# Designing a minibinder against ribosomal protein bS20

How can a binder grip a surface where small nonpolar side chains lie among acidic and basic ones? It has to cover the greasy patches without stranding polar groups away from water or forcing like charges together. That is the problem posed by a mostly helical site on bS20, a protein of the bacterial small ribosomal subunit.

Target sequence: MINKSAEKRERQNSVRRMRNRAAKSTMRTAIKKFDAAIVAGDKDAAASAMDLSFKLLDSTASKGIIHSNTASRKKARLHARFNKLNKEQTAVQA

The starting binder, with 74 residues and two helices: SEKEKRRIRKIIRKLLRTIKKLMKAGRKLVRILNNNSNLSKKESDRILRQIYKLSKARRKAARRLIKAMKRLRQ

All structures and binding outcomes here are computed predictions, and none comes from an experiment. Each step makes a replacement in the binder and is judged against the best design so far.

## Step 1. Tyr52Met

Problem: What happens when methionine replaces a tyrosine on the binder's second helix?

Solution: Tyr52Met is predicted to diminish binding, so tyrosine stays. It rests against target Val39, whereas the methionine variant cannot be placed reliably on the target. A broad, rigid ring may cover the valine better than a flexible chain does.

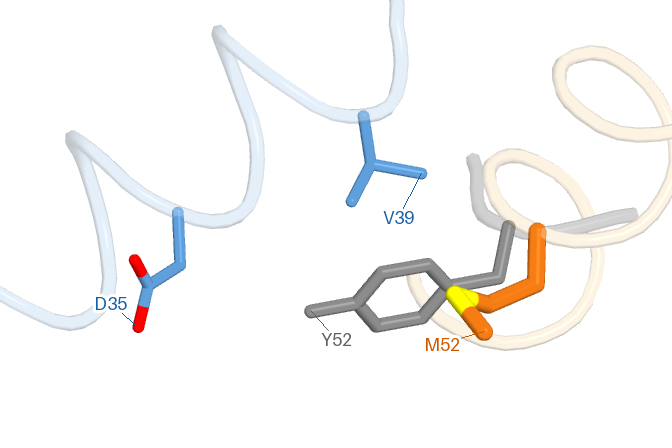
Tyr52Met near target Asp35 and Val39, with the old side chain gray, the new one orange and target residues blue. Each close-up shows one of several predicted models, with close polar atoms joined by dashes; the text goes by what most predictions agree on, which may be fewer bonds.

## Step 2. Leu48Ala

Problem: How does shortening a second-helix leucine to alanine affect the complex?

Solution: With Leu48Ala, computed binding goes down sharply, and the replacement is dropped. Leucine lies against target Lys32, and without it no dependable bound arrangement emerges. Lysine has a nonpolar stalk beneath its charged tip, which alanine is probably too short to reach.

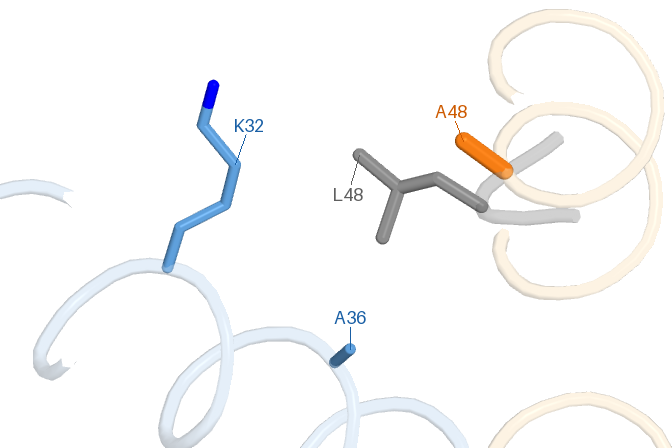
Leu48Ala beside target Lys32 and Ala36.

## Step 3. Leu16Arg

Problem: What follows when a first-helix leucine becomes a long, positively charged arginine?

Solution: Leu16Arg is predicted to boost binding and is carried forward. Leucine has no lasting contact with the target, while arginine brushes Val92 and Ala94 at the target's C-terminal end. Its reach and polar tip may suit the exposed backbone there. Binder Ile51 also shifts from target Ala36 to Val39.

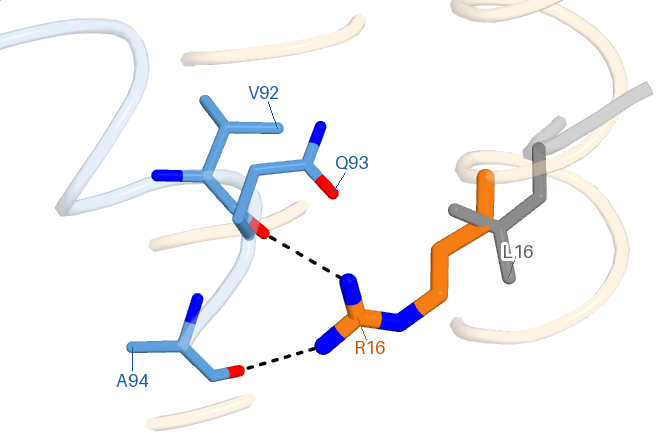
Leu16Arg with target Val92, Gln93 and Ala94.

## Step 4. Val30Ala

Problem: What does trimming a first-helix valine to alanine do?

Solution: Val30Ala is predicted to destabilize the complex, so valine remains. Valine sits against target Ala37, and the variant has no well-defined docking position. Alanine generally favors helices, but that apparently fails to make up for the lost nonpolar surface.

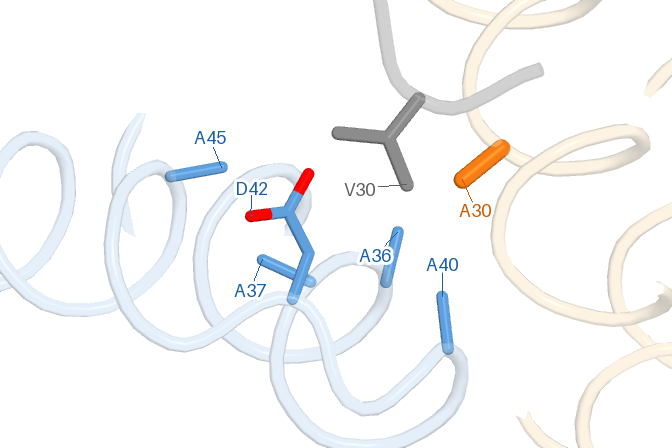
Val30Ala among target Ala36, Ala37, Ala40, Asp42 and Ala45.

## Step 5. Met23Leu

Problem: Does it matter whether methionine or leucine fills this first-helix position?

Solution: Computed binding goes up greatly with Met23Leu, which joins Leu16Arg in the best design so far. Both side chains lie against Gly41 in the target's loop, but binder Leu65 now also meets target Val92. The less flexible leucine may seat the helices better, although the unchanged local contact does not explain so large a gain.

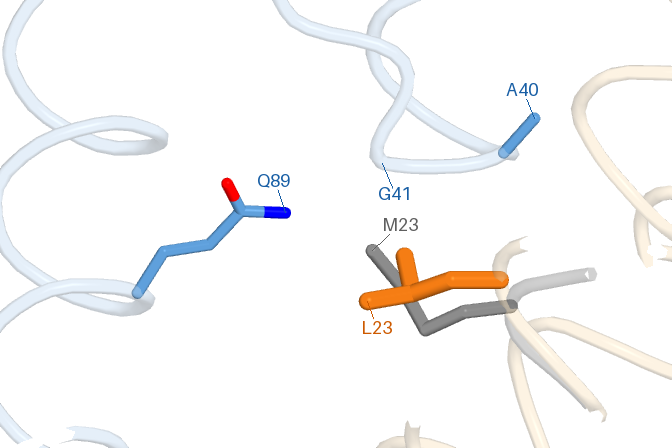
Met23Leu near target Ala40, Gly41 and Gln89.

## Step 6. Arg58Thr

Problem: How does the design fare with threonine in place of a second-helix arginine?

Solution: Arg58Thr is predicted to diminish binding severely and is set aside. Arginine donates a hydrogen bond to the backbone of target Val39, and the variant yields no trustworthy model of the complex. Threonine can also form hydrogen bonds, but probably cannot span the distance.

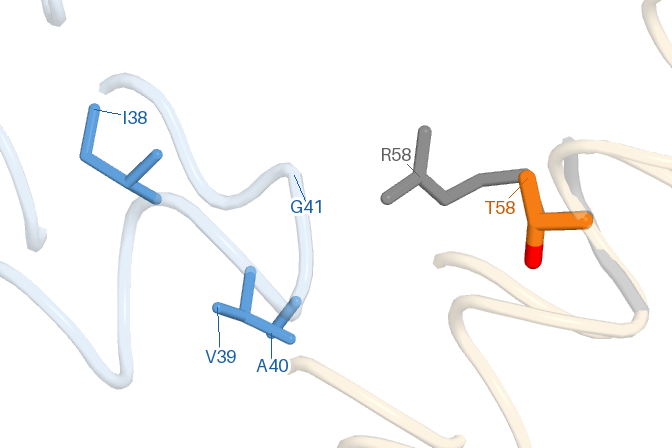
Arg58Thr, overlaid on the earlier design's pose, with target Ile38, Val39, Ala40 and Gly41.

## Step 7. Asn34Val

Problem: What is the effect of exchanging a polar first-helix asparagine for nonpolar valine?

Solution: Asn34Val is predicted to destabilize the complex greatly, so asparagine stays. Asparagine only grazes target Lys33, while valine presses against it and binder Leu48 gains contact with target Lys32. At the other end of the site, however, target Val92 loses its backbone hydrogen bond from binder Arg16 and its contact with binder Leu65. A closer fit at one end seems to cost a more valuable grip at the other.

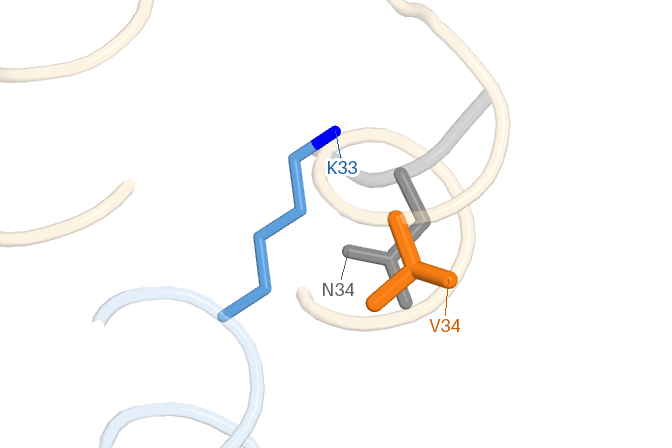
Asn34Val next to target Lys33.

## Step 8. Arg27Lys

Problem: What happens when one positive side chain replaces another on the first helix?

Solution: Arg27Lys leaves computed binding about the same, and arginine is retained. Either residue rests against target Asp42, which suggests that both supply what this acidic loop position needs: a long side chain with a positive tip.

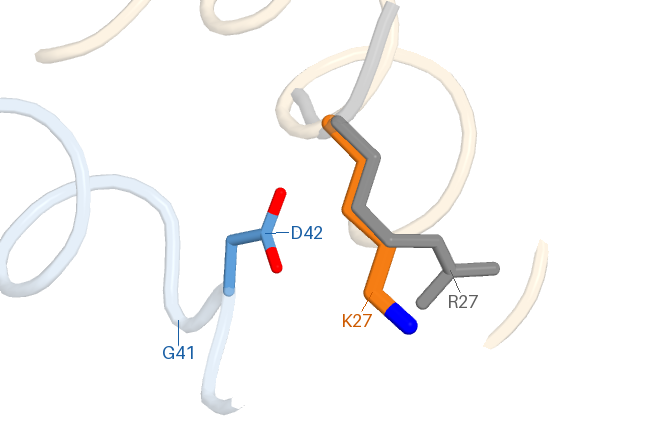
Arg27Lys beside target Gly41 and Asp42.

## Step 9. Leu48Ala

Problem: What does Leu48Ala do in a binder that now carries Leu16Arg + Met23Leu?

Solution: With Leu48Ala, computed binding again goes down, though less steeply than in step 2, and leucine stays. Here leucine only skims target Ala36, and alanine keeps no consistent contact. Binder Asn34 settles against target Lys33, but binder Tyr52 loses its packing on target Val39. Even a lightly engaged leucine may help position its neighbor one helical turn away.

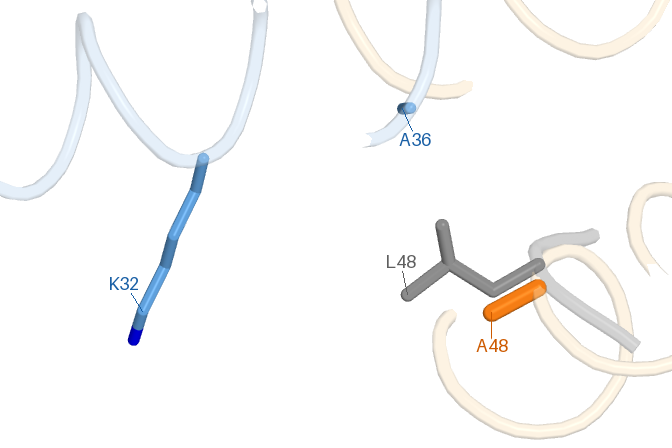
Leu48Ala with target Lys32 and Ala36.

## Step 10. Ser55Gly

Problem: What comes of removing a second-helix serine's side chain altogether?

Solution: Ser55Gly is predicted to stabilize the complex and enters the best design so far. Serine lies against target Val39 and hydrogen-bonds to its backbone, whereas glycine hardly touches it. In exchange, binder Ile51 gains contact with target Ala36, and binder Arg58 meets target Ala40 and forms a salt bridge with target Glu88. Removing the side chain plausibly lets these neighbors settle closer, outweighing the lost hydrogen bond.

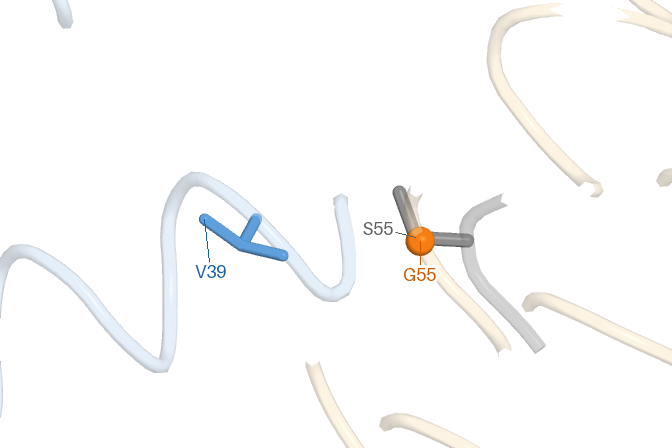
Ser55Gly opposite target Val39.

## Step 11. Arg27Lys

Problem: With Gly55 in the binder, how does lysine compare with arginine at position 27?

Solution: Arg27Lys is again predicted to make little difference and is not adopted. Contact with target Asp42 persists, supporting the idea that charge and reach matter more here than the shape of the tip.

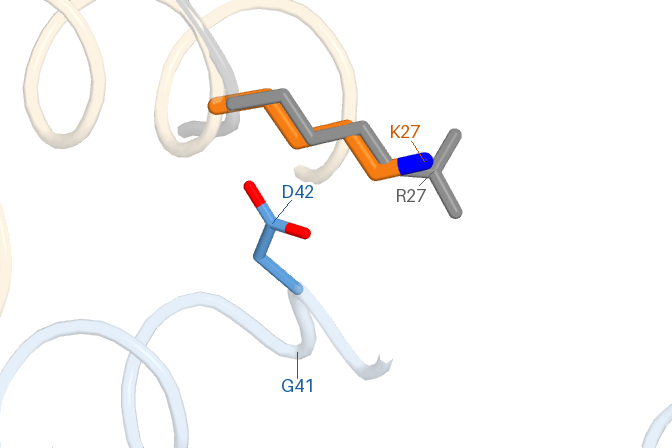
Arg27Lys near target Gly41 and Asp42.

## Step 12. Arg59Gln

Problem: How does binding respond when this second-helix arginine becomes neutral glutamine?

Solution: Computed binding holds roughly steady with Arg59Gln, so the best design so far is unchanged. Arginine just reaches target Glu88, and glutamine makes glancing contact with target Ile38, Val39 and Glu88. Binder Arg58 gains contact with target Gly41, while binder Ile51 loses target Ala40. The positive charge at position 59 appears dispensable.

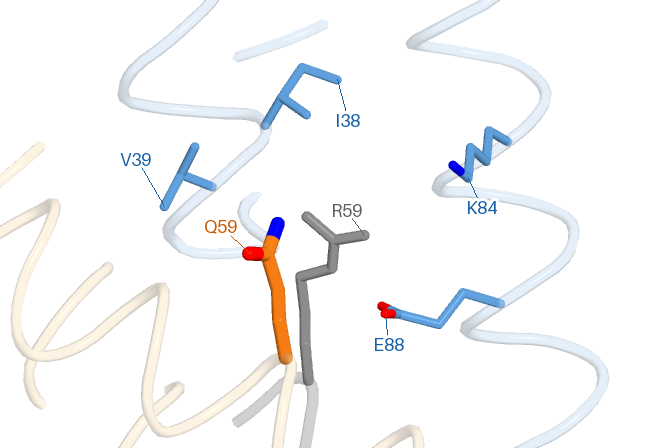
Arg59Gln with target Ile38, Val39, Lys84 and Glu88.

## Step 13. Arg59Asp

Problem: What if the same position takes a negative aspartate?

Solution: Arg59Asp is predicted to diminish binding drastically and is discarded. Where arginine lightly touches target Glu88, aspartate brings a like charge close to it. Binder Arg58 loses its salt bridge to that glutamate and its contact with target Ala40, and binder Met69 parts from target Val92. Since neutral glutamine is tolerated, repulsion is the likely cause.

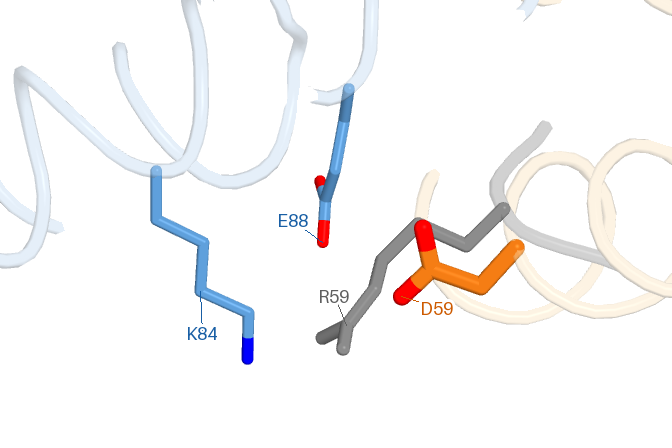
Arg59Asp near target Lys84 and Glu88.

## Step 14. Gly55Val

Problem: What happens when the glycine at binder position 55 becomes a branched valine?

Solution: Gly55Val sends computed binding far down, so glycine is kept. Glycine sits just within reach of target Val39, and with valine the binder finds no convincing placement. Glycine outperforms both serine and valine, suggesting there is little room for a side chain.

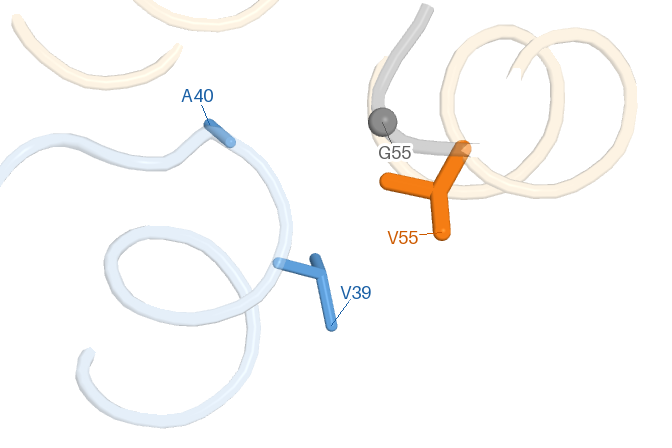
Gly55Val beside target Val39 and Ala40.

## Step 15. Leu65Glu

Problem: How does glutamate serve in place of a leucine late in the second helix?

Solution: Leu65Glu is predicted to destabilize the complex strongly, and leucine remains. Leucine nestles against target Val92, while glutamate finds no stable partner. Binder Arg16 loses its hydrogen bonds to the backbone of target Val92 and Ala94, and binder Arg58 leaves target Ala40. A carboxylate probably prefers water to this nonpolar patch, loosening the hold on the target's tail.

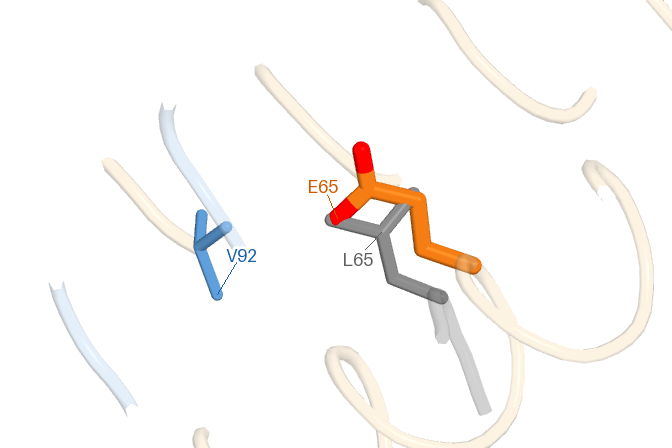
Leu65Glu next to target Val92.

## Step 16. Arg27Glu

Problem: What does reversing the charge at binder position 27 do?

Solution: Computed binding goes down steeply with Arg27Glu, which is rejected. Arginine lies along target Asp42, but the variant's bound position is uncertain. Given that lysine serves about as well as arginine, repulsion between glutamate and the aspartate is a reasonable explanation.

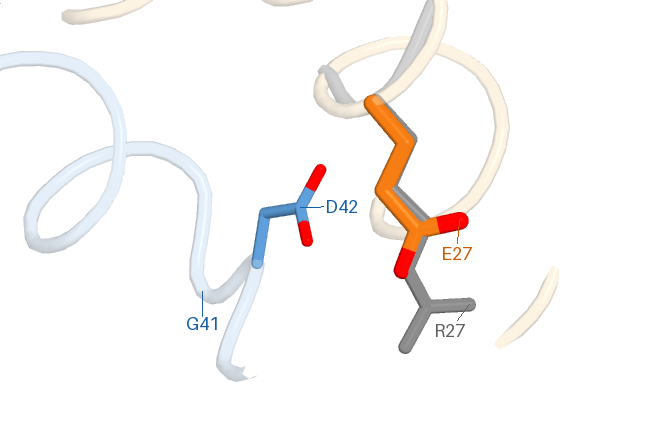
Arg27Glu with target Gly41 and Asp42.

## Step 17. Ile51Met

Problem: What results when a branched second-helix isoleucine becomes unbranched methionine?

Solution: Ile51Met is predicted to diminish binding greatly, so isoleucine stays. Isoleucine covers target Ala36 and Ala40, whereas methionine merely grazes target Val39. Binder Arg16 gains a hydrogen bond to the backbone of target Ala91, and binder Arg16 and Ile19 both come to rest on target Val92. However, binder Arg27, Arg58 and Ile66 lose contact with target Asp42, Ala40 and Ala91, respectively. Isoleucine's compact shape may keep the wider interface aligned.

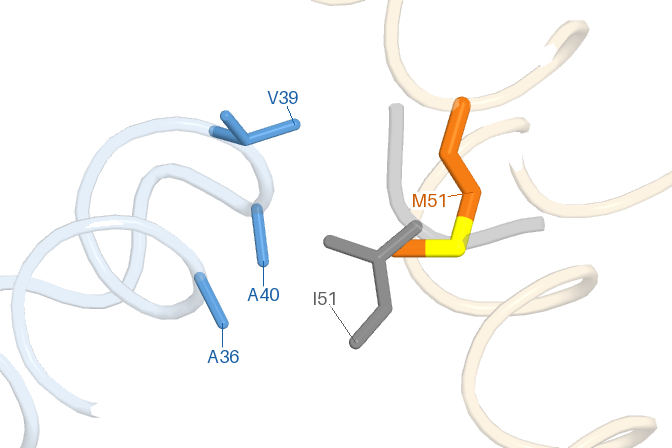
Ile51Met near target Ala36, Val39 and Ala40.

## The best design

The best design overall carries Leu16Arg + Met23Leu + Ser55Gly, and its computed binding is far stronger than that of the start.

Final sequence: SEKEKRRIRKIIRKLRRTIKKLLKAGRKLVRILNNNSNLSKKESDRILRQIYKLGKARRKAARRLIKAMKRLRQ

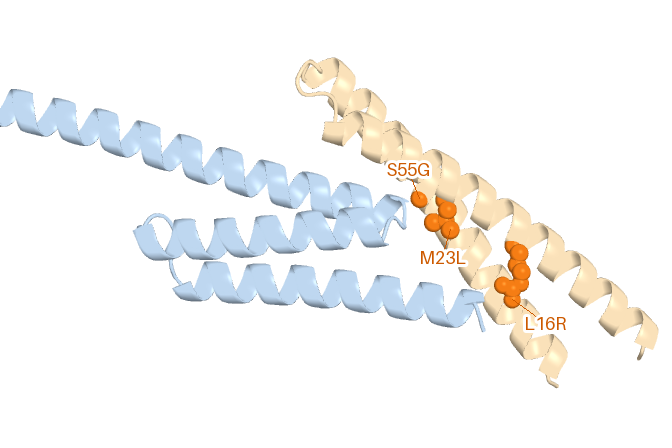
The final complex, with the target pale blue, the binder pale orange and side chains that differ from the start as orange spheres.

## What this target wants from a binder

The predictions favor well-fitted nonpolar side chains along the target's helix from Lys32 to Ala40. In the binder these are Leu48, Ile51 and Tyr52, whose hydroxyl also hydrogen-bonds to target Asp35 in the final model. Valine is preferred to alanine at binder position 30, and leucine to methionine at position 23, against target Gly41. Binder Leu65, Ile66 and Met69 form another nonpolar patch around target Val92.

Long, positive side chains suit the target's backbone and acidic groups. Binder Arg16 reaches the backbone of target Val92 and Ala94, binder Arg58 links the backbone of target Val39 with target Glu88, and either arginine or lysine at binder position 27 suits target Asp42. Binder position 55 does best with glycine, while position 59 accepts arginine or glutamine.

The predictions disfavor acidic residues at binder positions 27, 59 and 65, bulk at 55, shortened side chains at 30, 48 and 58, and methionine at 51 or 52. They also favor asparagine over valine at 34, where a closer local contact comes with losses at the far end of the interface.